# Minibinder variants against 4-hydroxyphenylpyruvate dioxygenase

The target was a protein annotated as 4-hydroxyphenylpyruvate dioxygenase, possibly a single domain of it, and the binder was a 74-residue miniprotein.

Target sequence: MNITNIDHIGIAVINLEKSIKFYEEVLGLKCCKIEEVKDQKARTAFFQIGESKIELLESTDEDGPIGKFIAKRGEGIHHIALKSRNLEESLAELKSKSVKLIDESPRKGADGMDIAFIHPKSANGVLIEMCN

Starting binder: GEKPVTLEFKSKAAMEALFRLYYKDEEAGKAYLRSQGVQTDKDIEETIFLIFQLMFDLYAGNEIVKFGVYVEEQ

Structure prediction before any mutation:
């Protein structure tokens, strides 16, 4: 199963600027990038921590997917991404263990990486992204 | 137990259209998901919620969006 590190943790937040202030001024971290993802009505703030990132996800419109997530679950962890050295081999092993998969083969994610999702029912209700 | 159901959309935009239909006309959204094999209200709600999460992470484009969900056997 070639998992090497947490690539990122996505966290849904109501107010991006307020949350950035907490991470910078209280936790002493540095926001290295803010992106707008217009087709998803979202803004994302990135904090690099070693080989991993925290990604704060704010909905710019309550009808966007992050806004709907917050309406149902509140603020909190949206998904966890695990980096694999060989995504095809990781998926083959998960299939052989009868793990519930959303994706049986890799697809392209929003940043152009190869990704595949494990179904939350296999992972305690957490959406796990496998990436390379 | 549970059984797999494959959902297929022509594009990410088509998946977004189902998401928006569900909130504009809940019964029409439910009817569509039932026609695809997602029968119970519980499974429909879980499927819509999974669609919220996937919409953020999926690559934007016109490619066919195809993924599995798991539903109660009838």
């Amino acid at each position: 199963m070639n998992i090497t590190n947490i690539d990122h943790i996505g966290i849904a937040v109501i107010n991006l600027e307020k949350s950035i202030k907490f991470y910078e001024e209280v936790l002493g971290l540095k926001c290295c990038k803010i992106e707008e993802v217009k087709d998803q009505k979202a803004r994302t703030a990135f904090f690099q921590i070693g080989e991993s990132k925290i990604e704060l996800l704010e909905s710019t419109d309550e009808d966007g997917p992050i806004g709907k997530f917050i309406a149902k679950r509140g603020e909190g962890i949206h998904h966890i991404a695990l980096k694999s050295r060989n995504l095809e081999e990781s998926l083959a092993e998960l299939k052989s263990k009868s793990v519930k998969l959303i994706d049986e083969s890799p697809r392209k994610g929003a940043d152009g990486m190869d990704i595949a999702f494990i179904h939350p029912k296999s992972a305690n209700g957490v959406l796990i992204e496998m990436c390379n | 137990g549970e059984k797999p159901v494959t959902l297929e959309f022509k594009s990410k935009a088509a998946m977004e259209a189902l998401f928006r239909l569900y909130y504009k006309d809940e019964e029409a959204g439910k009817a569509y998901l039932r026609s695809q094999g997602v029968q119970t209200d519980k499974d429909i709600e879980e499927t819509i919620f999974l669609i919220f999460q996937l919409m953020f992470d999926l690559y934007a484009g016109n490619e066919i969006v195809k993924f599995g969900v798991y539903v109660e056997e009838q």

The site on the target had a largely nonpolar middle, including F69, I102, F117 and L127, beside H78 and H79. Around it lay the basic residues K68, K72, R73, R107 and K121. The binder met this surface mainly with helix 3, the following loop and strand 2, with helix 1 at one edge.

All structures and outcomes here were predicted by computation, and none was measured. Each round altered the running best, and its changes were carried forward only where stated.

## Helix 3 and strand 2

Round 1 combined Q53K, L58V and Y70M. Binder Q53, in helix 3, had rested against target F69, H78 and L127 and hydrogen-bonded to the H78 backbone. Loop residue L58 had touched target R107, while Y70 in strand 2 had lain against target K100 and H119 and hydrogen-bonded with L101 and K121. Given these changes, binding was expected to be greatly diminished. The variant could not be placed reliably. Burying a lysine charge may have been costly, but no change was tested separately.

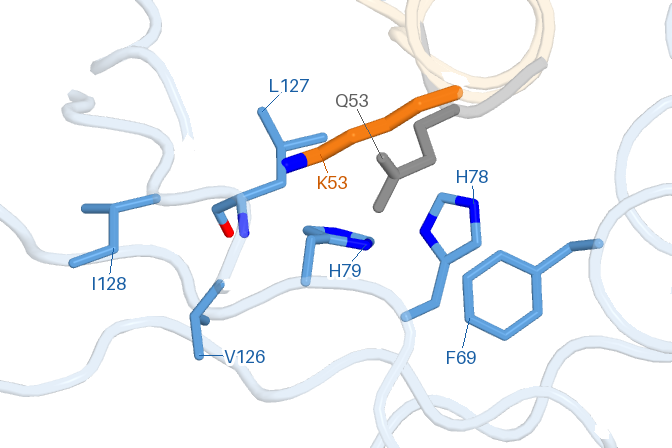
Q53K laid onto the earlier pose near target F69, H78 and L127, with the old side chain gray, the new one orange and target residues blue. Here and below, any dashes link polar atoms that lie close in one sampled model; a bond that most other predictions lack is treated as absent in the text.

Round 2 made F49Q in helix 3, where the phenylalanine had nestled against target F69, K72 and R73. This form was predicted to grip the target less tightly, and its position on the target was uncertain. Polar glutamine probably could not replace a ring covering both an aromatic neighbor and the carbon stems of basic side chains.

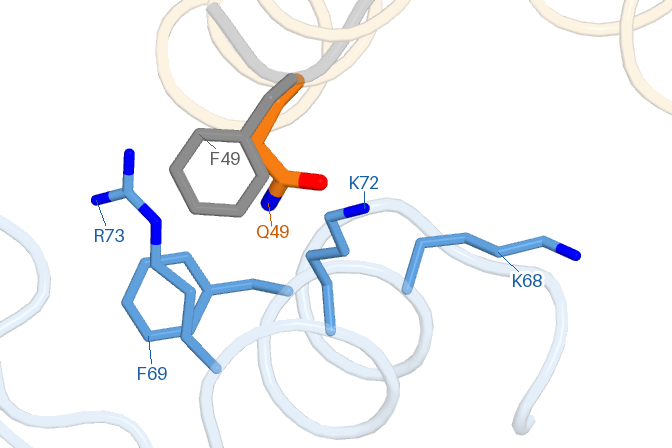
F49Q beside target K68, F69, K72 and R73.

Round 3 paired F56N in helix 3 with F67Y in strand 2. F56 had sat among target A42, L57 and I66, and F67 against target I102. The modelled variant performed far worse than the running best, with no dependable bound arrangement. Losing a large ring from a nonpolar pocket seemed the likelier cause, though F67Y may have contributed.

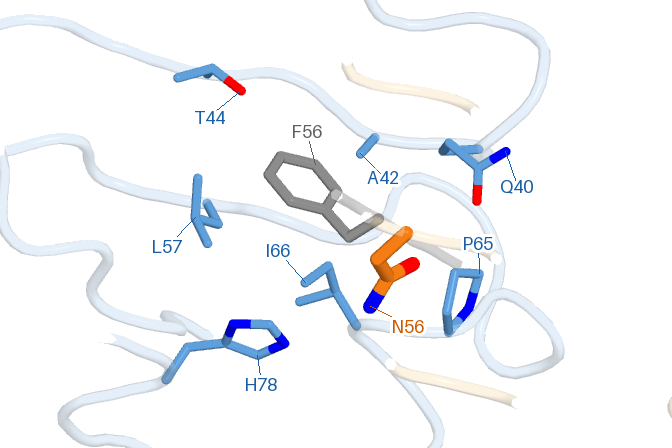
F56N laid onto the earlier pose among target A42, L57, P65 and I66.

Round 4 introduced D57N in helix 3 with V69L and Y70R in strand 2. Binder D57 had hydrogen-bonded to target H79 and, backbone to backbone, to A110, while touching F117 and lying near the like-charged E129. V69 had only grazed target H119, and Y70 had engaged target K100, L101, H119 and K121. With these changes, much weaker binding was expected. No trustworthy complex emerged to explain it, although this round and round 1 both removed Y70.

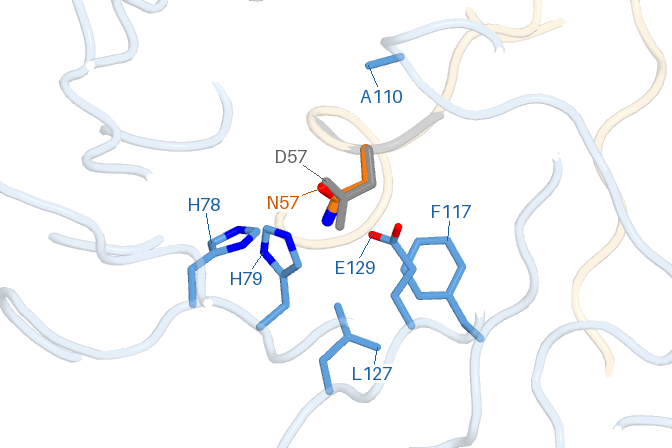
D57N near target H79, A110, F117 and E129.

Round 5 made F52I in helix 3, where the ring had leaned on target K68. The F52I form was predicted to grip more tightly and became the running best. Isoleucine reached target P65 and F69 as well as K68, and binder F56 gained contact with target Q40. The compact, branched side chain apparently fitted this target helix better.

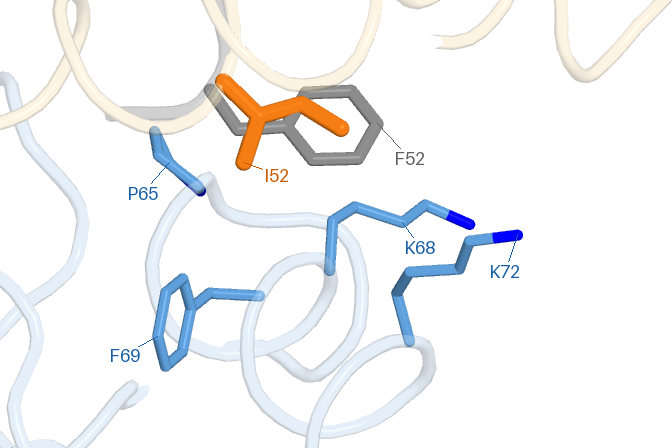
F52I against target P65, K68, F69 and K72.

Round 6 tried E46Y in helix 3, replacing a glutamate that had formed a salt bridge with target K121. In the prediction, it performed worse than the running best. Tyrosine lay against target H119 and K121, and binder Y70 lost its hydrogen bond to the target L101 backbone. The added packing probably did not repay the lost charge pair.

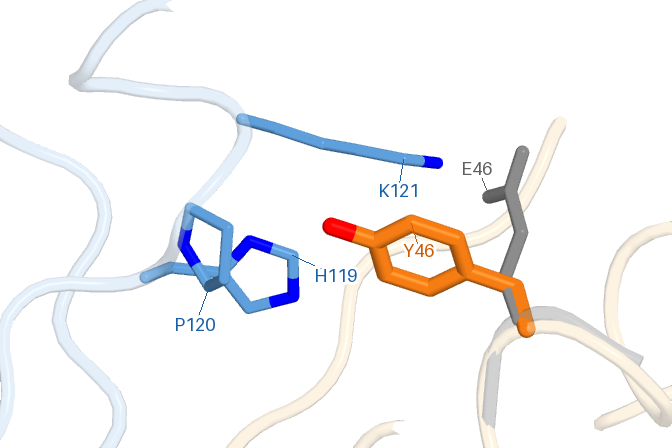
E46Y beside target H119, P120 and K121.

Round 7 made G68N in strand 2, where glycine had shared a backbone hydrogen bond with target I102. Given G68N, binding was expected to improve, and the change was kept. Asparagine preserved that bond and added others to the target's L101 backbone and E104, although binder F56 let go of target Q40. The short polar side chain likely reinforced the strand pairing.

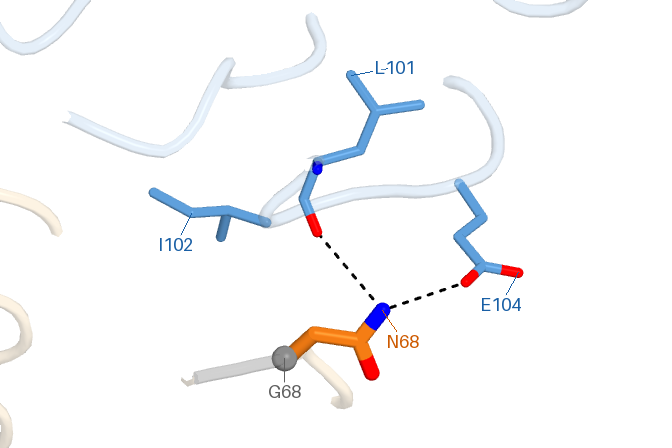
G68N alongside target L101, I102 and E104.

Round 8 tested F49Y, adding a hydroxyl to the ring that lay on target F69, K72 and R73. This form was computed to hold the target less tightly. Tyrosine retained only K72, while binder A60 picked up target K108. The hydroxyl may have kept the ring from seating as phenylalanine did.

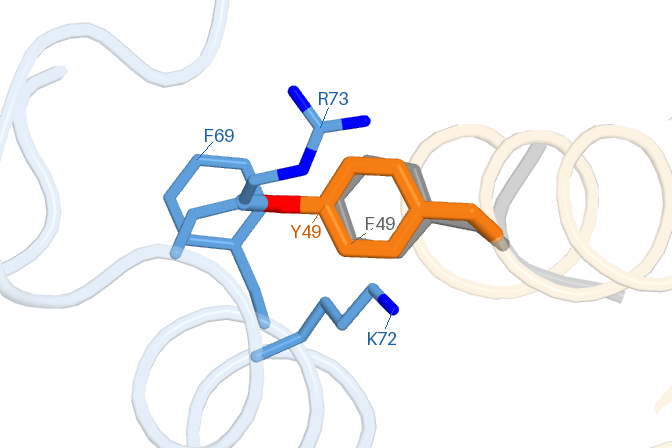
F49Y near target F69, K72 and R73.

Round 9 combined E46Q with V65L in strand 2. E46 had paired with target K121, and V65 had just brushed target R107. The variant was predicted to perform far worse than the running best. Q46 made a hydrogen bond to K121 in place of the salt bridge, L65 remained marginal, and binder Y59 gained contact with target Q40. As in round 6, the missing charge was a plausible cause, though V65L could not be excluded.

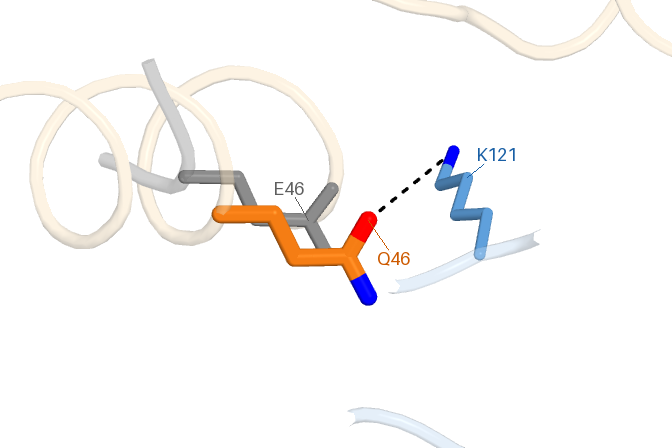
E46Q facing target K121.

## The end of helix 3 and the adjoining loop

Round 10 made L54H, where leucine had touched target I102 and F117. Given L54H, binding was expected to be essentially unaltered, and leucine stayed. Histidine kept those neighbors and hydrogen-bonded to target D103. Binder L50 and F56 gained contact with target H119 and Q40, respectively, while binder M55 and D57 lost target P65 and F117. The gains and losses may have cancelled.

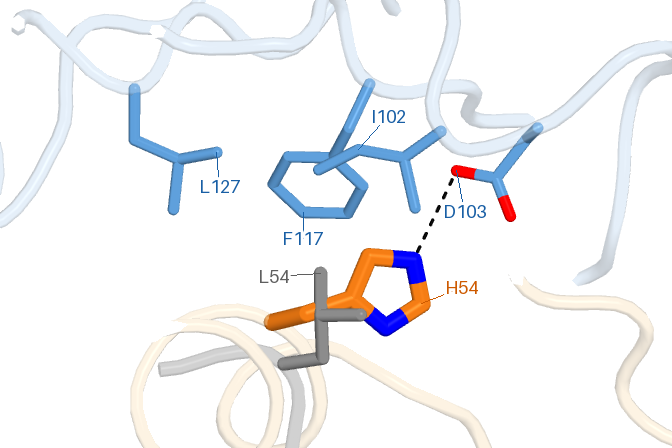
L54H among target I102, D103, F117 and L127.

Round 11 paired L54W with D57I. L54 had lain on target I102 and F117, and D57 had hydrogen-bonded with target H79 and A110. This form was predicted to grip far less tightly. Tryptophan additionally reached target R107, and isoleucine met target H79, F117 and L127 without the aspartate's hydrogen bonds. Binder N68 also lost its bond to target L101. Tryptophan's bulk or isoleucine's branching near the helix backbone could have strained the fit.

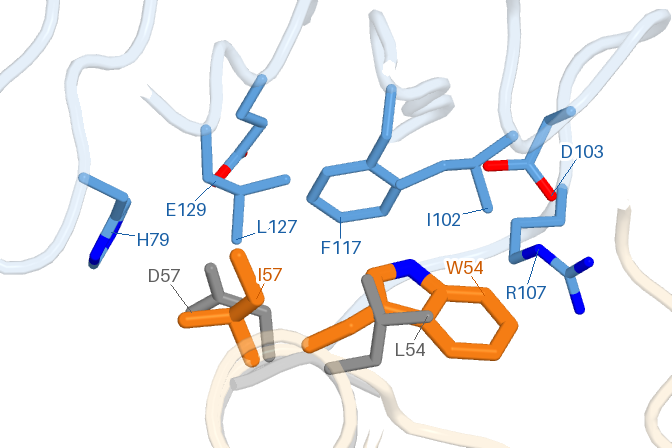
D57I and L54W near target H79, I102, R107, F117 and L127.

Round 12 brought together R20D in helix 1 and the loop changes L58I and Y59S. R20 had hydrogen-bonded to the target D63 backbone near the like-charged K41, L58 had touched target R107, and Y59 target K108 and G109. The modelled variant performed about on a par with the running best and was not kept. D20 made no lasting contact, I58 stayed on R107, and S59 formed a backbone hydrogen bond with K108. Binder F56 gained target Q40 and P65, but binder L50 and L54 lost target P120 and I102, respectively, suggesting an even trade.

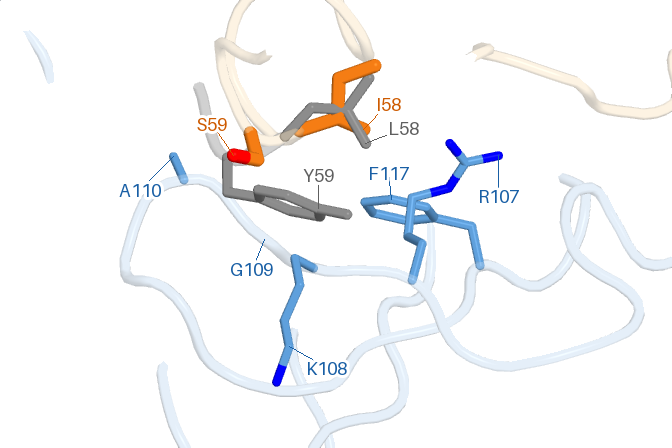
L58I and Y59S beside target R107, K108, G109 and A110.

Round 13 combined L54V and Y59P. The leucine had contacted target I102 and F117, and the tyrosine target K108 and G109. With this pair, improved binding was expected, and both were carried forward. Valine met target F117 and L127, while proline lay along target K108, G109 and A110. Salt bridges appeared from binder E16 to target K41 and from binder R20 to target D61, and binder L50 reached target H119. Proline may have steadied the loop, but its effect was not isolated.

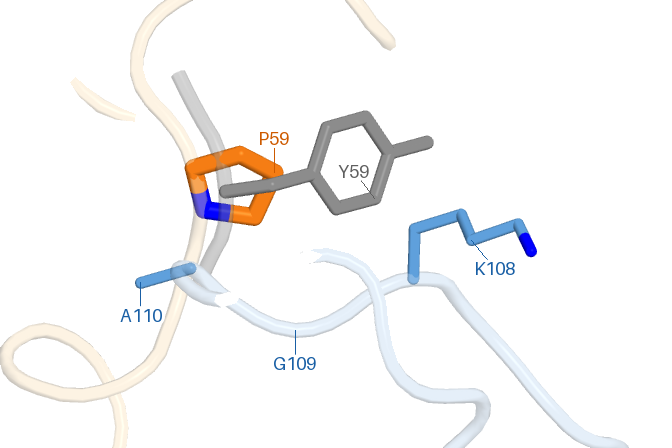
Y59P along target K108, G109 and A110.

## Helix 1 and the face of helix 3

Round 14 made Y23E in helix 1, where tyrosine had rested on target K68. The Y23E form was predicted to grip less tightly. Glutamate formed a salt bridge with K68, but the bridges from binder E16 and R20 disappeared, R20 sat near K68's positive charge, and binder F56 lost target A42. The new pairing seemed to cost more in its surroundings than it supplied.

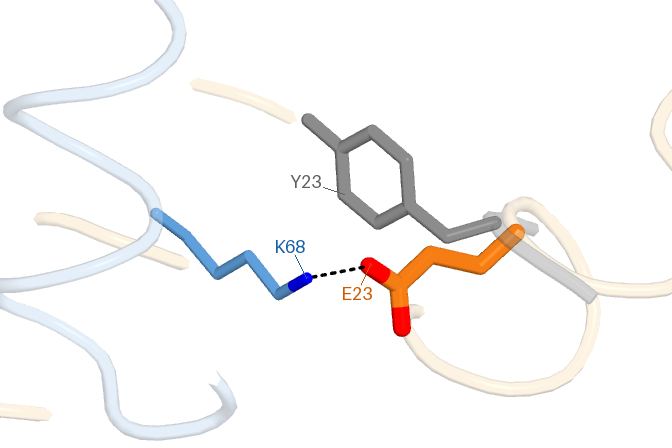
Y23E facing target K68.

Round 15 joined F19L and Y23L in helix 1 with F49Y. F19 had touched target G64, Y23 target K68, and F49 target F69, K72 and R73. The computed variant performed far worse than the running best. Both leucines met K68, and Y49 hydrogen-bonded to R73 but left K72. Binder I52 gained contact with target F69, while binder K12 and E16 lost their salt bridges to target D39 and K41. Judging by round 8, F49Y probably explained part of the decline.

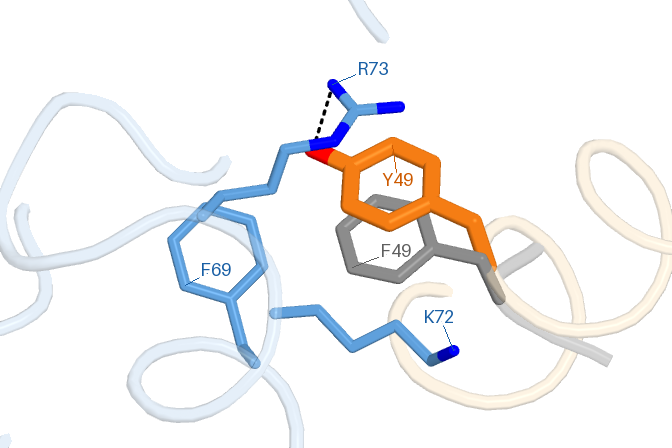
F49Y beside target F69, K72 and R73.

Round 16 tried R20K. The arginine had formed a salt bridge with target D61 and a hydrogen bond to the D63 backbone, close to target K41. Given R20K, binding was expected to stay about the same, and arginine was retained. Lysine kept only the unfavorable proximity to K41, which suggested that the lost edge contacts were worth little.

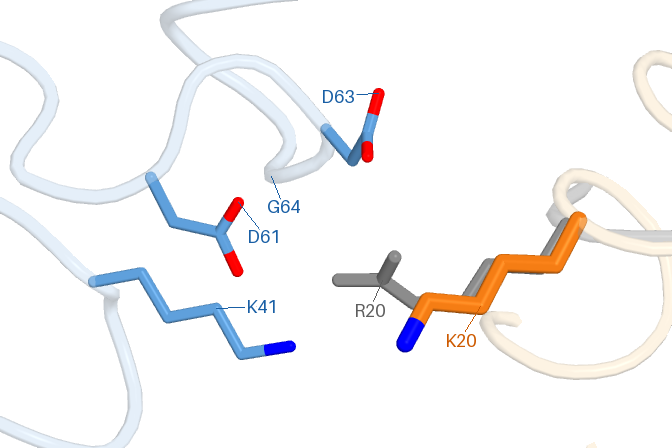
R20K near target K41, D61, D63 and G64.

Round 17 paired Q53V with K66R in strand 2. Q53 had fitted against target F69, H78 and L127, bonding to the H78 backbone, and the backbone of K66 had bonded to target R107. This form was predicted to hold on less tightly. Arginine preserved the R107 bond, whereas valine kept glutamine's neighbors without its hydrogen bond. That loss was the likelier explanation.

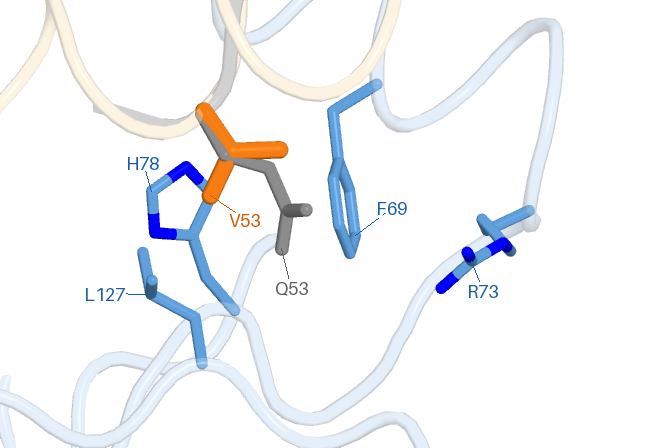
Q53V among target F69, R73, H78 and L127.

Round 18 made Y23Q, replacing the ring that lay on target K68. In the prediction, it performed worse than the running best. Glutamine only skimmed target D63 and K68, and binder R20 lost its salt bridge to target D61. Tyrosine probably offered a better surface for the lysine's carbon chain.

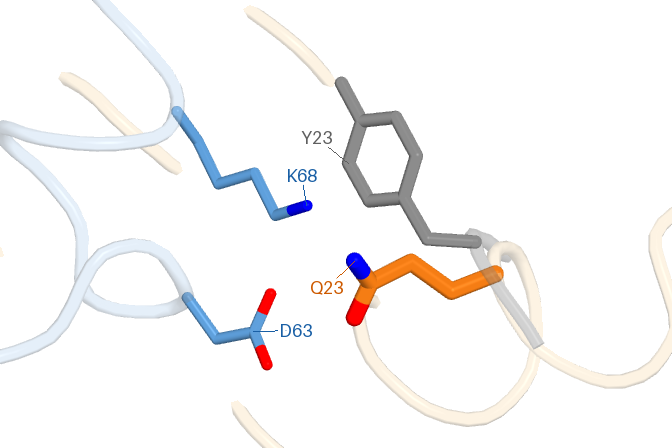
Y23Q near target D63 and K68.

Round 19 combined Y23E, V54L and D57L. Y23 had lain on target K68, and V54 on target F117 and L127. D57 had bonded with target H79 and A110, touching F117 near the acidic E129. Given these changes, binding was expected to improve, and the variant became the running best. E23 paired with K68, L54 touched F117, and binder L57 settled against target H78, H79 and F117.

Elsewhere, binder D43 gained a salt bridge to target K121 and binder I52 met target F69, while binder K12, E16 and R20 lost their salt bridges and R20 neared target K68. Since Y23E alone had been unfavorable, the benefit plausibly came from helix 3, where D57L exchanged a repelled charge for nonpolar packing. No variant isolated that change.

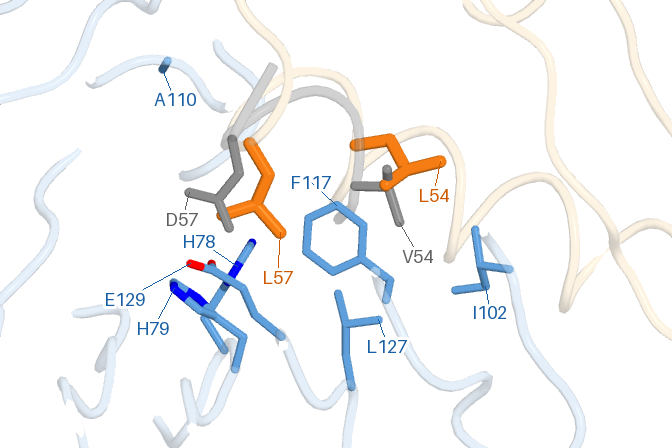
D57L and V54L near target H78, H79, F117 and E129.

## The interface as a whole

The round 19 variant was the best overall, with a confidently modelled interface and far better predicted binding than the start. It carried Y23E, F52I, D57L, Y59P and G68N, position 54 having returned to leucine.

Final binder: GEKPVTLEFKSKAAMEALFRLYEKDEEAGKAYLRSQGVQTDKDIEETIFLIIQLMFLLPAGNEIVKFNVYVEEQ

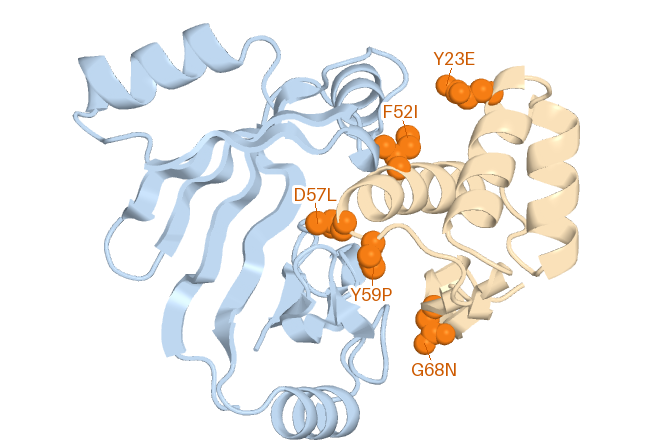
The final complex, with the target pale blue, the binder pale orange and side chains that differ from the start as orange spheres.

The predictions favored a mostly nonpolar face on binder helix 3: phenylalanine at 49 and isoleucine at 52 against the target helix bearing F69, and, on evidence from combined changes, phenylalanine at 56 and leucine at 57. Position 54 accommodated leucine, valine or histidine. Polar binder residues were favored where they had specific partners, namely an acid at 46 for target K121, glutamine at 53 for the target H78 backbone, and asparagine at 68 for target L101 and E104. Proline at 59 and tyrosine at 70 belonged to the best designs, though neither was tested alone, and position 20 was permissive.

The predictions disfavored adding polarity at binder position 49, removing the charge at 46, and replacing Y23 with a polar residue on its own. Combinations that put lysine at 53, tryptophan at 54 or asparagine at 56, or that removed Y70, fared especially poorly. A new salt bridge or hydrogen bond did not by itself ensure better predicted binding when the surrounding contacts suffered.